# Fitting a helical minibinder to a DUF4087 protein

A methionine sits in a surface loop of the target, a DUF4087 domain-containing protein from an unclassified Burkholderia. Its nonpolar side chain shares the site with prolines and several acidic residues.

Target sequence: MKIARTRCAMWVLGAALALTTAAEAAAAPVKRCGWLENPTPANWWLVDKDGSWTLSTMGNEPVPGLDEMPDMSTQGWVVTNAEEHGYGCACLDLEIDPHSREVTRIVAAKPLPLKRCKADKTLPAP

The binder has 73 residues and meets this site with two helices.

Starting sequence: MSRSERDERLEGLYAAAYALYRRIKAALERRLGRPLTPEERRAFDRAFRRFAYRLNRAFLRANDDDDDDDHHQ

This is the structural model for those sequences.
Amino acid sequence: MKIARTRCAMWVLGAALALTTAAEAAAAPVKRCGWLENPTPANWWLVDKDGSWTLSTMGNEPVPGLDEMPDMSTQGWVVTNAEEHGYGCACLDLEIDPHSREVTRIVAAKPLPLKRCKADKTLPAP
Amino acid sequence: MSRSERDERLEGLYAAAYALYRRIKAALERRLGRPLTPEERRAFDRAFRRFAYRLNRAFLRANDDDDDDDHHQ
């Protein structure tokens, strides 16, 4: 007498625990255009339609890429303090942490004529 | 301390830092016998920013517990 055993092959193994501790991938750079502000030494912000973006503050480590910016005053610059501190118009390519809303890197920076920001109705006054 | 008082203190710090910046720059220009070029000014601005950062790390963090590594139990 032959006894047939039905084999159910249940493949239960193979869920490798994906290590969810992978370093958070940097977000793709986003171009942001607005008022580039340097009102005092070591203090830099970009102010666009979405608010203020901190690039550097006195006594803190600056966002990577700040030192590699070209001369941002070549297309018009409004001096608000002695020694050439003030503001201009610019587009910056920024990496931003979507959780903290912090700028993590300046990828590129381009000075713009002041009239570009003056004509942009989405921007606050500088 | 209120937000308004903190903001006023930060303005005082920026004013003091700016006064120091101007004095050092003026001393450099006197030694050179000319104004800084635009490239020299950008280099000076970078150097001044790094100086302020190093002071903040070394001096204002001196009250932190220096065993700040997560290796302590």
């Amino acid at each position: 007498m032959k006894i047939a055993r039905t084999r159910c092959a249940m493949w239960v193994l193979g869920a490798a625990l994906a290590l969810t501790t992978a370093a958070e991938a940097a977000a793709a750079p986003v171009k942001r255009c607005g008022w580039l502000e340097n009102p005092t030494p070591a203090n830099w912000w970009l102010v666009d339609k979405d608010g203020s973006w901190t690039l550097s503050t006195m006594g803190n480590e600056p966002v990577p890429g700040l030192d590699e910016m070209p001369d941002m005053s070549t297309q018009g610059w409004v001096v608000t303090n002695a020694e050439e501190h003030g503001y201009g118009c610019a587009c910056l390519d920024l990496e931003i942490d979507p959780h903290s809303r912090e700028v993590t890197r300046i990828v590129a920076a381009k000075p713009l004529p002041l009239k570009r920001c003056k004509a942009d109705k989405t921007l606050p006054a500088p | 301390m209120s937000r308004s008082e903190r903001d006023e203190r930060l303005e005082g710090l920026y004013a003091a830092a700016y006064a120091l910046y101007r004095r050092i720059k003026a001393a450099l220009e006197r030694r050179l016998g000319r104004p800084l070029t635009p490239e020299e000014r950008r280099a000076f601005d970078r150097a001044f920013r790094r100086f302020a950062y190093r002071l903040n790390r070394a001096f204002l963090r001196a009250n932190d517990d220096d065993d700040d590594d997560d290796h302590h139990q």

All structures and binding outcomes here are computer predictions, not measurements. Each candidate is made from, and compared with, the working design, meaning the best one so far.

## The second helix and the tail

Binder Y14, in the first helix, rests on target M58, while Y53, in the second, lies against target G59, N60 and E61. If Y14→M and Y53→P were the only differences, would binding remain the same?

No, predicted binding falls sharply, and the binder has no reliable placement. Proline lacks a backbone amide hydrogen and may disrupt the helix, though the two mutations are not separated here.

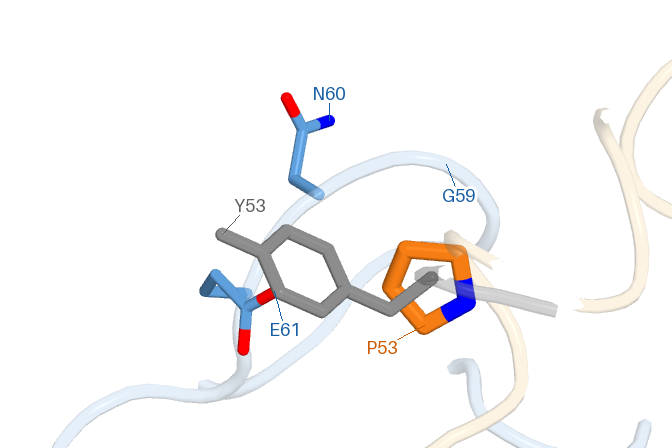
Y53→P, with the old side chain gray, the new one orange, and target G59, N60 and E61 blue. Throughout, dashed lines are the polar contacts of just the one model drawn; the discussion ignores those that don't recur across predictions.

Binder H71, in the tail, makes no lasting contact with the target. Would H71→P be a gain or a loss?

Neither one: predicted binding is about the same, and the mutation is not kept. P71 also has no steady partner, and a loop outside the interface probably accommodates proline easily.

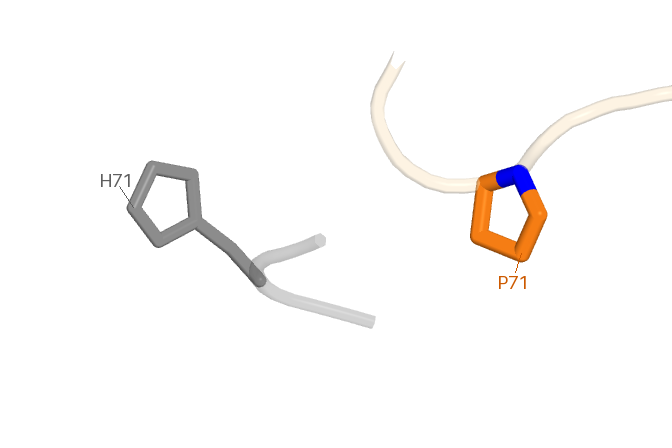
H71→P, with the old binder laid onto the new pose and no target residue near enough to draw.

In the second helix, F48 presses on target P41, and R49 lies against target A42, P62 and L66 while forming a salt bridge with D67. What do F48→I and R49→H do to binding?

They severely impair it in the model, leaving no dependable pose. Isoleucine lacks the flat ring, and histidine is shorter than arginine and mostly neutral, so either could be responsible.

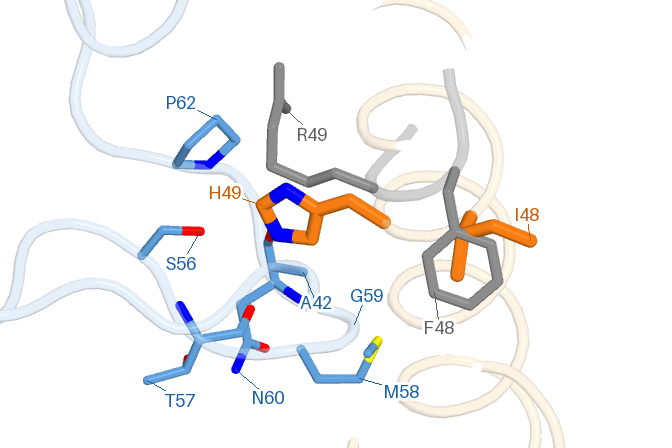
R49→H and F48→I, laid onto the earlier pose, with target A42, S56, T57, M58, G59, N60 and P62.

Binder R49 pairs its charge with target D67. What does R49→K alone do to the interaction?

It is predicted to loosen it greatly, and no clear arrangement emerges. Positive charge alone appears insufficient. Arginine's longer reach and flat guanidinium group probably let it pack and form the salt bridge at once.

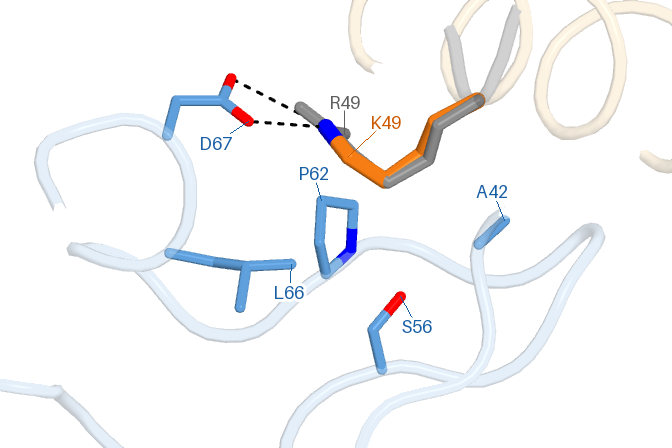
R49→K beside target A42, S56, P62, L66 and D67.

## Facing the target's acidic residues

Binder R22, in the first helix, touches target E83, and R46, in the second, touches target D67. With R22→N and R46→M, would binding remain the same?

No, it is expected to decrease, and the pose becomes uncertain. Both mutations remove positive charge near acidic side chains, a plausible cost that cannot be assigned to just one.

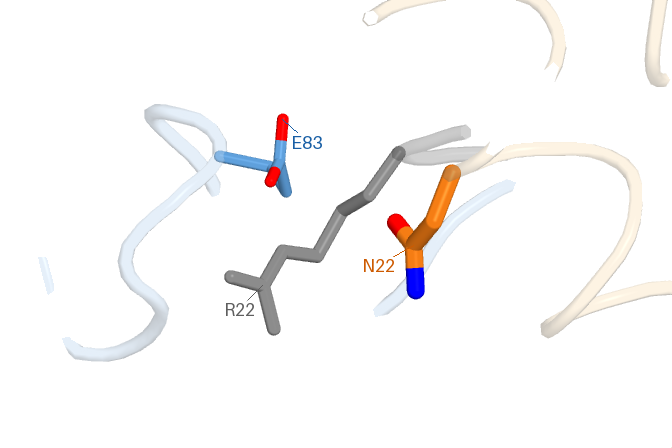
R22→N beside target E83.

Y21, in the binder's first helix, sits against target P41, E83 and H85. Would Y21→Q be a gain or a loss?

A large predicted loss, with no trustworthy contacts to inspect. Glutamine can form hydrogen bonds, but probably cannot replace a broad aromatic face against the proline and histidine rings.

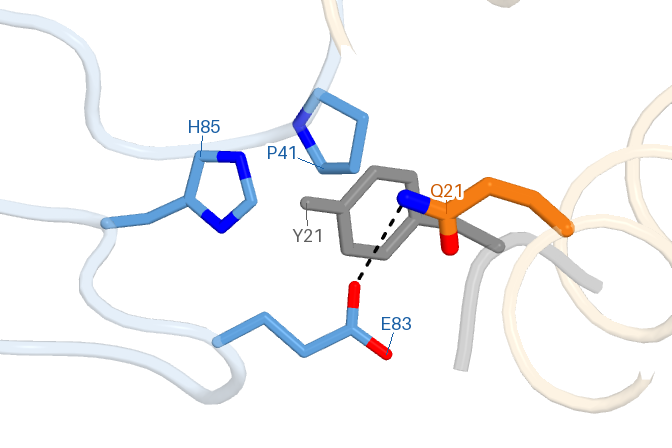
Y21→Q among target P41, E83 and H85.

Binder R46 lies alongside target D67. What does R46→Y do to binding?

It strongly impairs modelled binding, and the binder finds no convincing position. A neutral, rigid ring seems a poor substitute for a flexible positive side chain next to aspartate.

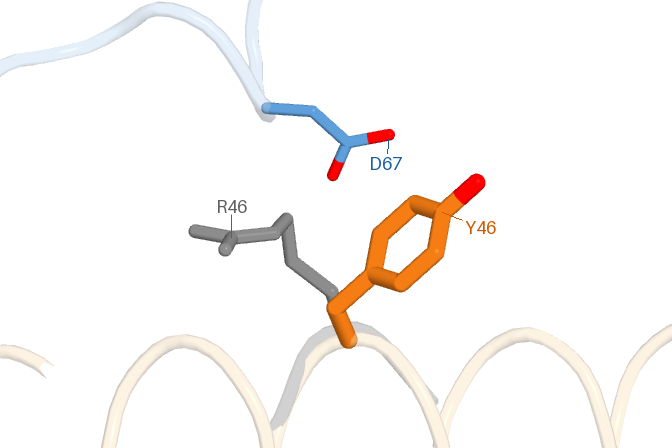
R46→Y beside target D67.

On the binder's second helix, R42 forms a salt bridge with target D71, as R49 does with target D67. What do R42→N and R49→W do to the interaction?

The predicted interaction becomes far looser, with no settled pose. Neither replacement can form a salt bridge, and tryptophan may also crowd the site. The lysine result suggests that losing R49 could be enough.

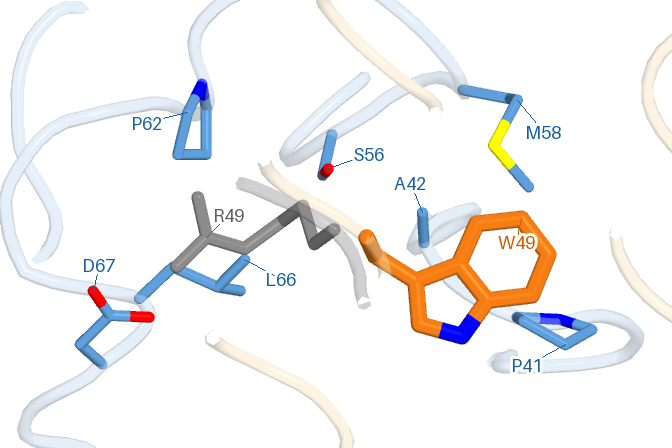
R49→W, laid onto the earlier pose, with target P41, A42, S56, M58, P62, L66 and D67.

## Around the methionine loop

A52, in the binder's second helix, only grazes target M58 and G59. If A52→Y were the only difference, would binding remain the same?

No, computed binding drops steeply, and the binder cannot be placed with confidence. The small methyl group probably lets the helix approach the loop, leaving too little room for tyrosine.

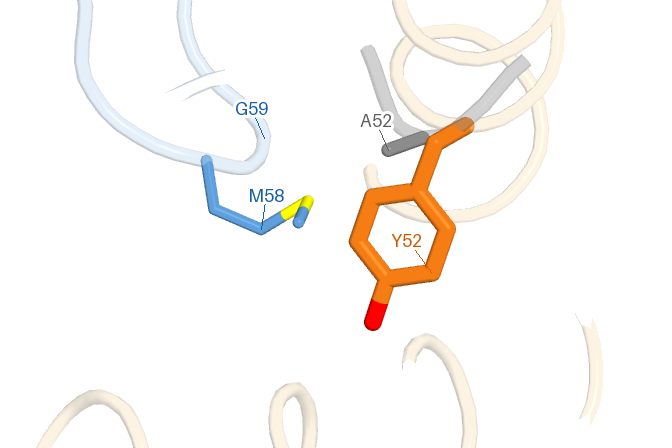
A52→Y, laid onto the earlier pose, with target M58 and G59.

Binder R22 meets target E83, and binder Y53 covers target G59, N60 and E61. Would R22→N with Y53→R be a gain or a loss?

A heavy loss in the prediction, with no reliable complex. Arginine might seem suited to target E61, but any attraction fails to carry this pair. Since R22→N is never tested alone, the cost cannot be divided.

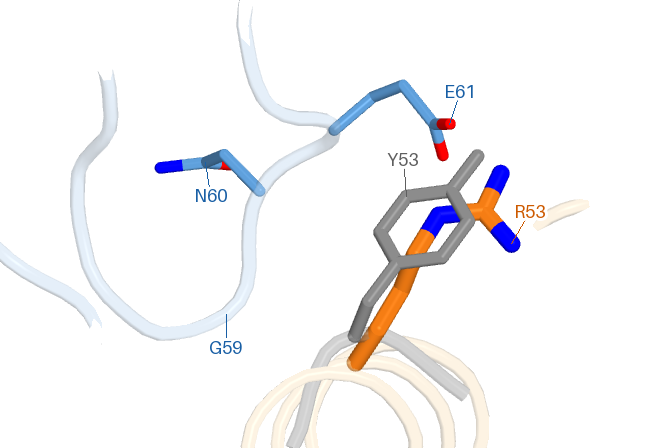
Y53→R beside target G59, N60 and E61.

Binder Y21 and F48 both contact target P41, and Y21 also reaches target E83 and H85. What do Y21→A and F48→D do to binding?

They are predicted to impair it badly, leaving the pose unresolved. Together they remove two rings from around the proline and introduce a charge, which likely spoils the nonpolar packing.

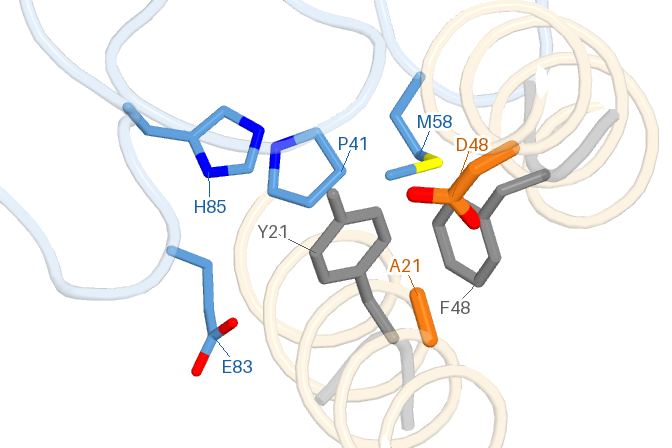
Y21→A and F48→D, laid onto the earlier pose, with target P41, M58, E83 and H85.

G12, in the binder's first helix, has no regular target partner, while Y53 lies along target G59, N60 and E61. What do G12→A and Y53→V do to the interaction?

They tighten the predicted interaction, and this candidate becomes the working design. V53 touches the same residues and A12 gains no partner, so the contacts do not explain the improvement. Alanine may stabilize the helix better than glycine, but neither mutation is tested alone.

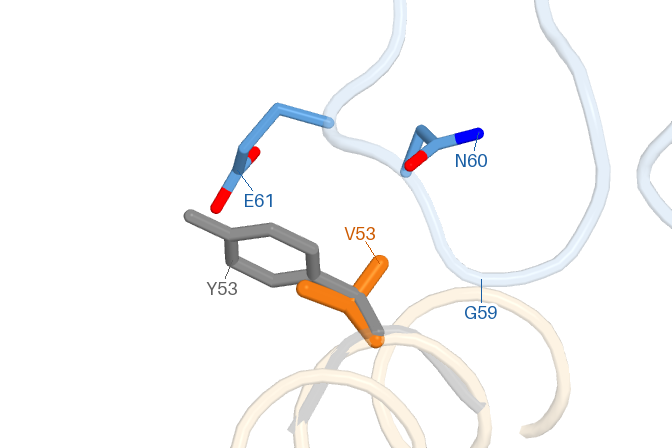
Y53→V beside target G59, N60 and E61.

Binder Y14 rests on target M58. If Y14→W were the only difference from the new working design, would binding remain the same?

No, predicted binding increases greatly, and W14 joins A12 and V53 in the working design. Its larger ring covers target G59 as well as M58, and the pose shifts. Binder Y18 leaves target N81 and the A82 backbone, instead touching M58 and forming hydrogen bonds with N43 and the P41 backbone. Binder Y21 loses its contact with target E83. The gain probably reflects both broader packing and this resettling.

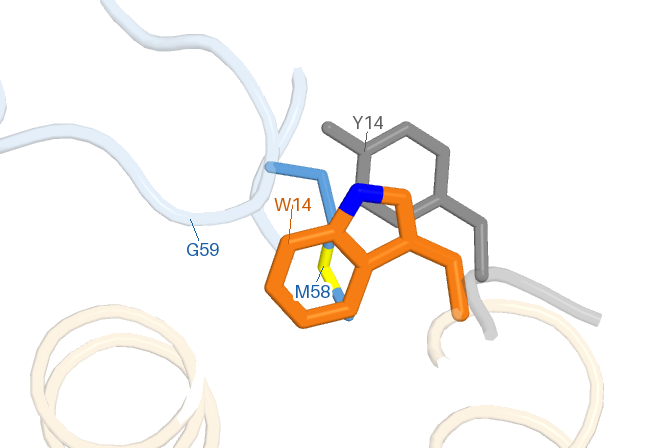
Y14→W beside target M58 and G59.

## Backbone contacts and neighboring side chains

Binder Y18 now packs against target P41 and M58 and hydrogen-bonds to N43 and the P41 backbone, while binder R49 still pairs with target D67. Would Y18→F with R49→W be a gain or a loss?

A large computed loss, with no credible placement. Phenylalanine lacks tyrosine's hydrogen-bonding hydroxyl, but every candidate replacing R49 fares poorly, so this does not establish that the hydroxyl is needed.

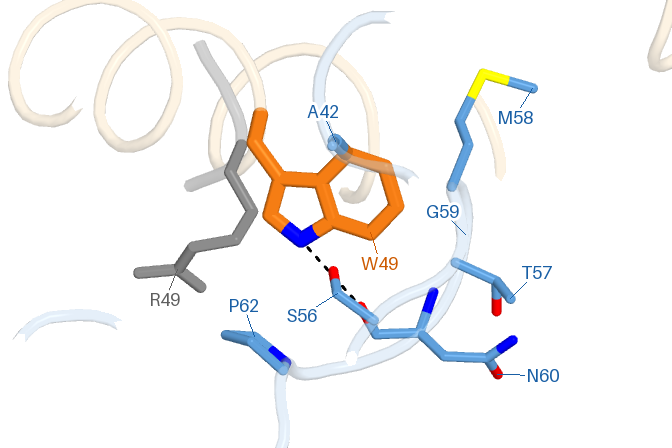
R49→W with target A42, S56, T57, M58, G59, N60 and P62.

Binder R42 now hydrogen-bonds to the backbone of target M69 and leans on P70 and D71, while H72, in the binder's tail, has no steady partner. What do R42→K and H72→P do to binding?

They impair predicted binding and are dropped. K42 bonds to the backbones of target D67 and M69 but gives up the packing on P70 and D71. Binder P72 stays unengaged. The lost packing is the likelier cause, although a tail effect is not excluded.

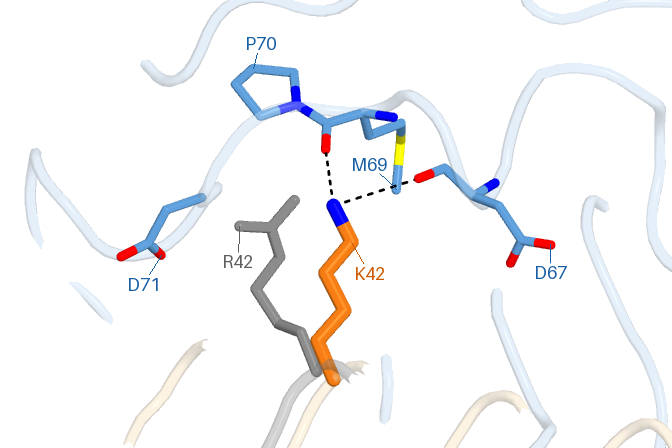
R42→K with target D67, M69, P70 and D71.

N56, in the binder's second helix, touches target G59 and hydrogen-bonds to its backbone. What does N56→S do to the interaction?

Nothing notable: the modelled interaction holds, and the working design keeps N56. Serine preserves both contacts, suggesting that either small polar side chain serves. Elsewhere, binder Y18 trades its hydrogen bonds for ones to target N81 and E83 and leaves M58, while binder Y21 regains target E83. The exact partners of Y18 therefore seem flexible.

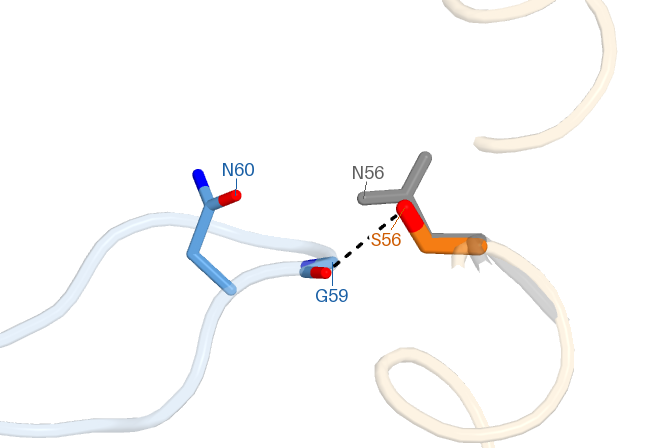
N56→S beside target G59 and N60.

Binder F48 now nestles against target P41 and M58. If F48→E were the only difference, would binding remain the same?

No, it is expected to fall sharply, and no dependable pose remains. Burying a carboxylate against proline and methionine probably costs it its surrounding water without providing a charged partner.

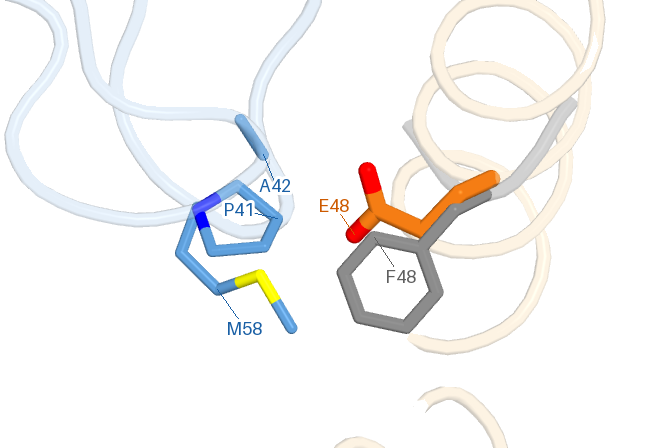
F48→E, laid onto the earlier pose, with target P41, A42 and M58.

## The whole interface

The best design carries G12→A, Y14→W and Y53→V. It is predicted to bind far better than the start, with a confidently modelled interface.

Final sequence: MSRSERDERLEALWAAAYALYRRIKAALERRLGRPLTPEERRAFDRAFRRFAVRLNRAFLRANDDDDDDDHHQ

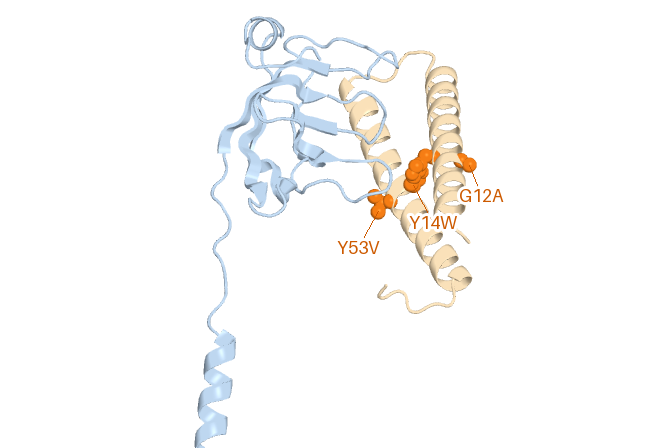
The final complex, with the target pale blue, the binder pale orange, and side chains that differ from the start as orange spheres.

The predictions favor aromatic side chains around target P41 and M58: tryptophan at binder position 14, tyrosine at 21 and phenylalanine at 48. Binder Y18 joins this cluster, though it is never changed alone. Small A52 fits beside the methionine, and either asparagine or serine at 56 reaches the target backbone. A12 and V53 are supported only as a pair.

For the target's acidic stretch from D67 to D71, they favor arginines on the second helix. The evidence is strongest at position 49, where even lysine falls far short, with support at 46 and, less directly, at 42. Binder K25, R50 and R57 add modelled salt bridges to target E84, D67 and E61, respectively, whose value is untested.

The predictions argue against replacing R49, putting an acid at 48, adding a bulky ring at 52 or removing the ring at 21. More tentatively, they also discourage proline within the contacting part of the second helix.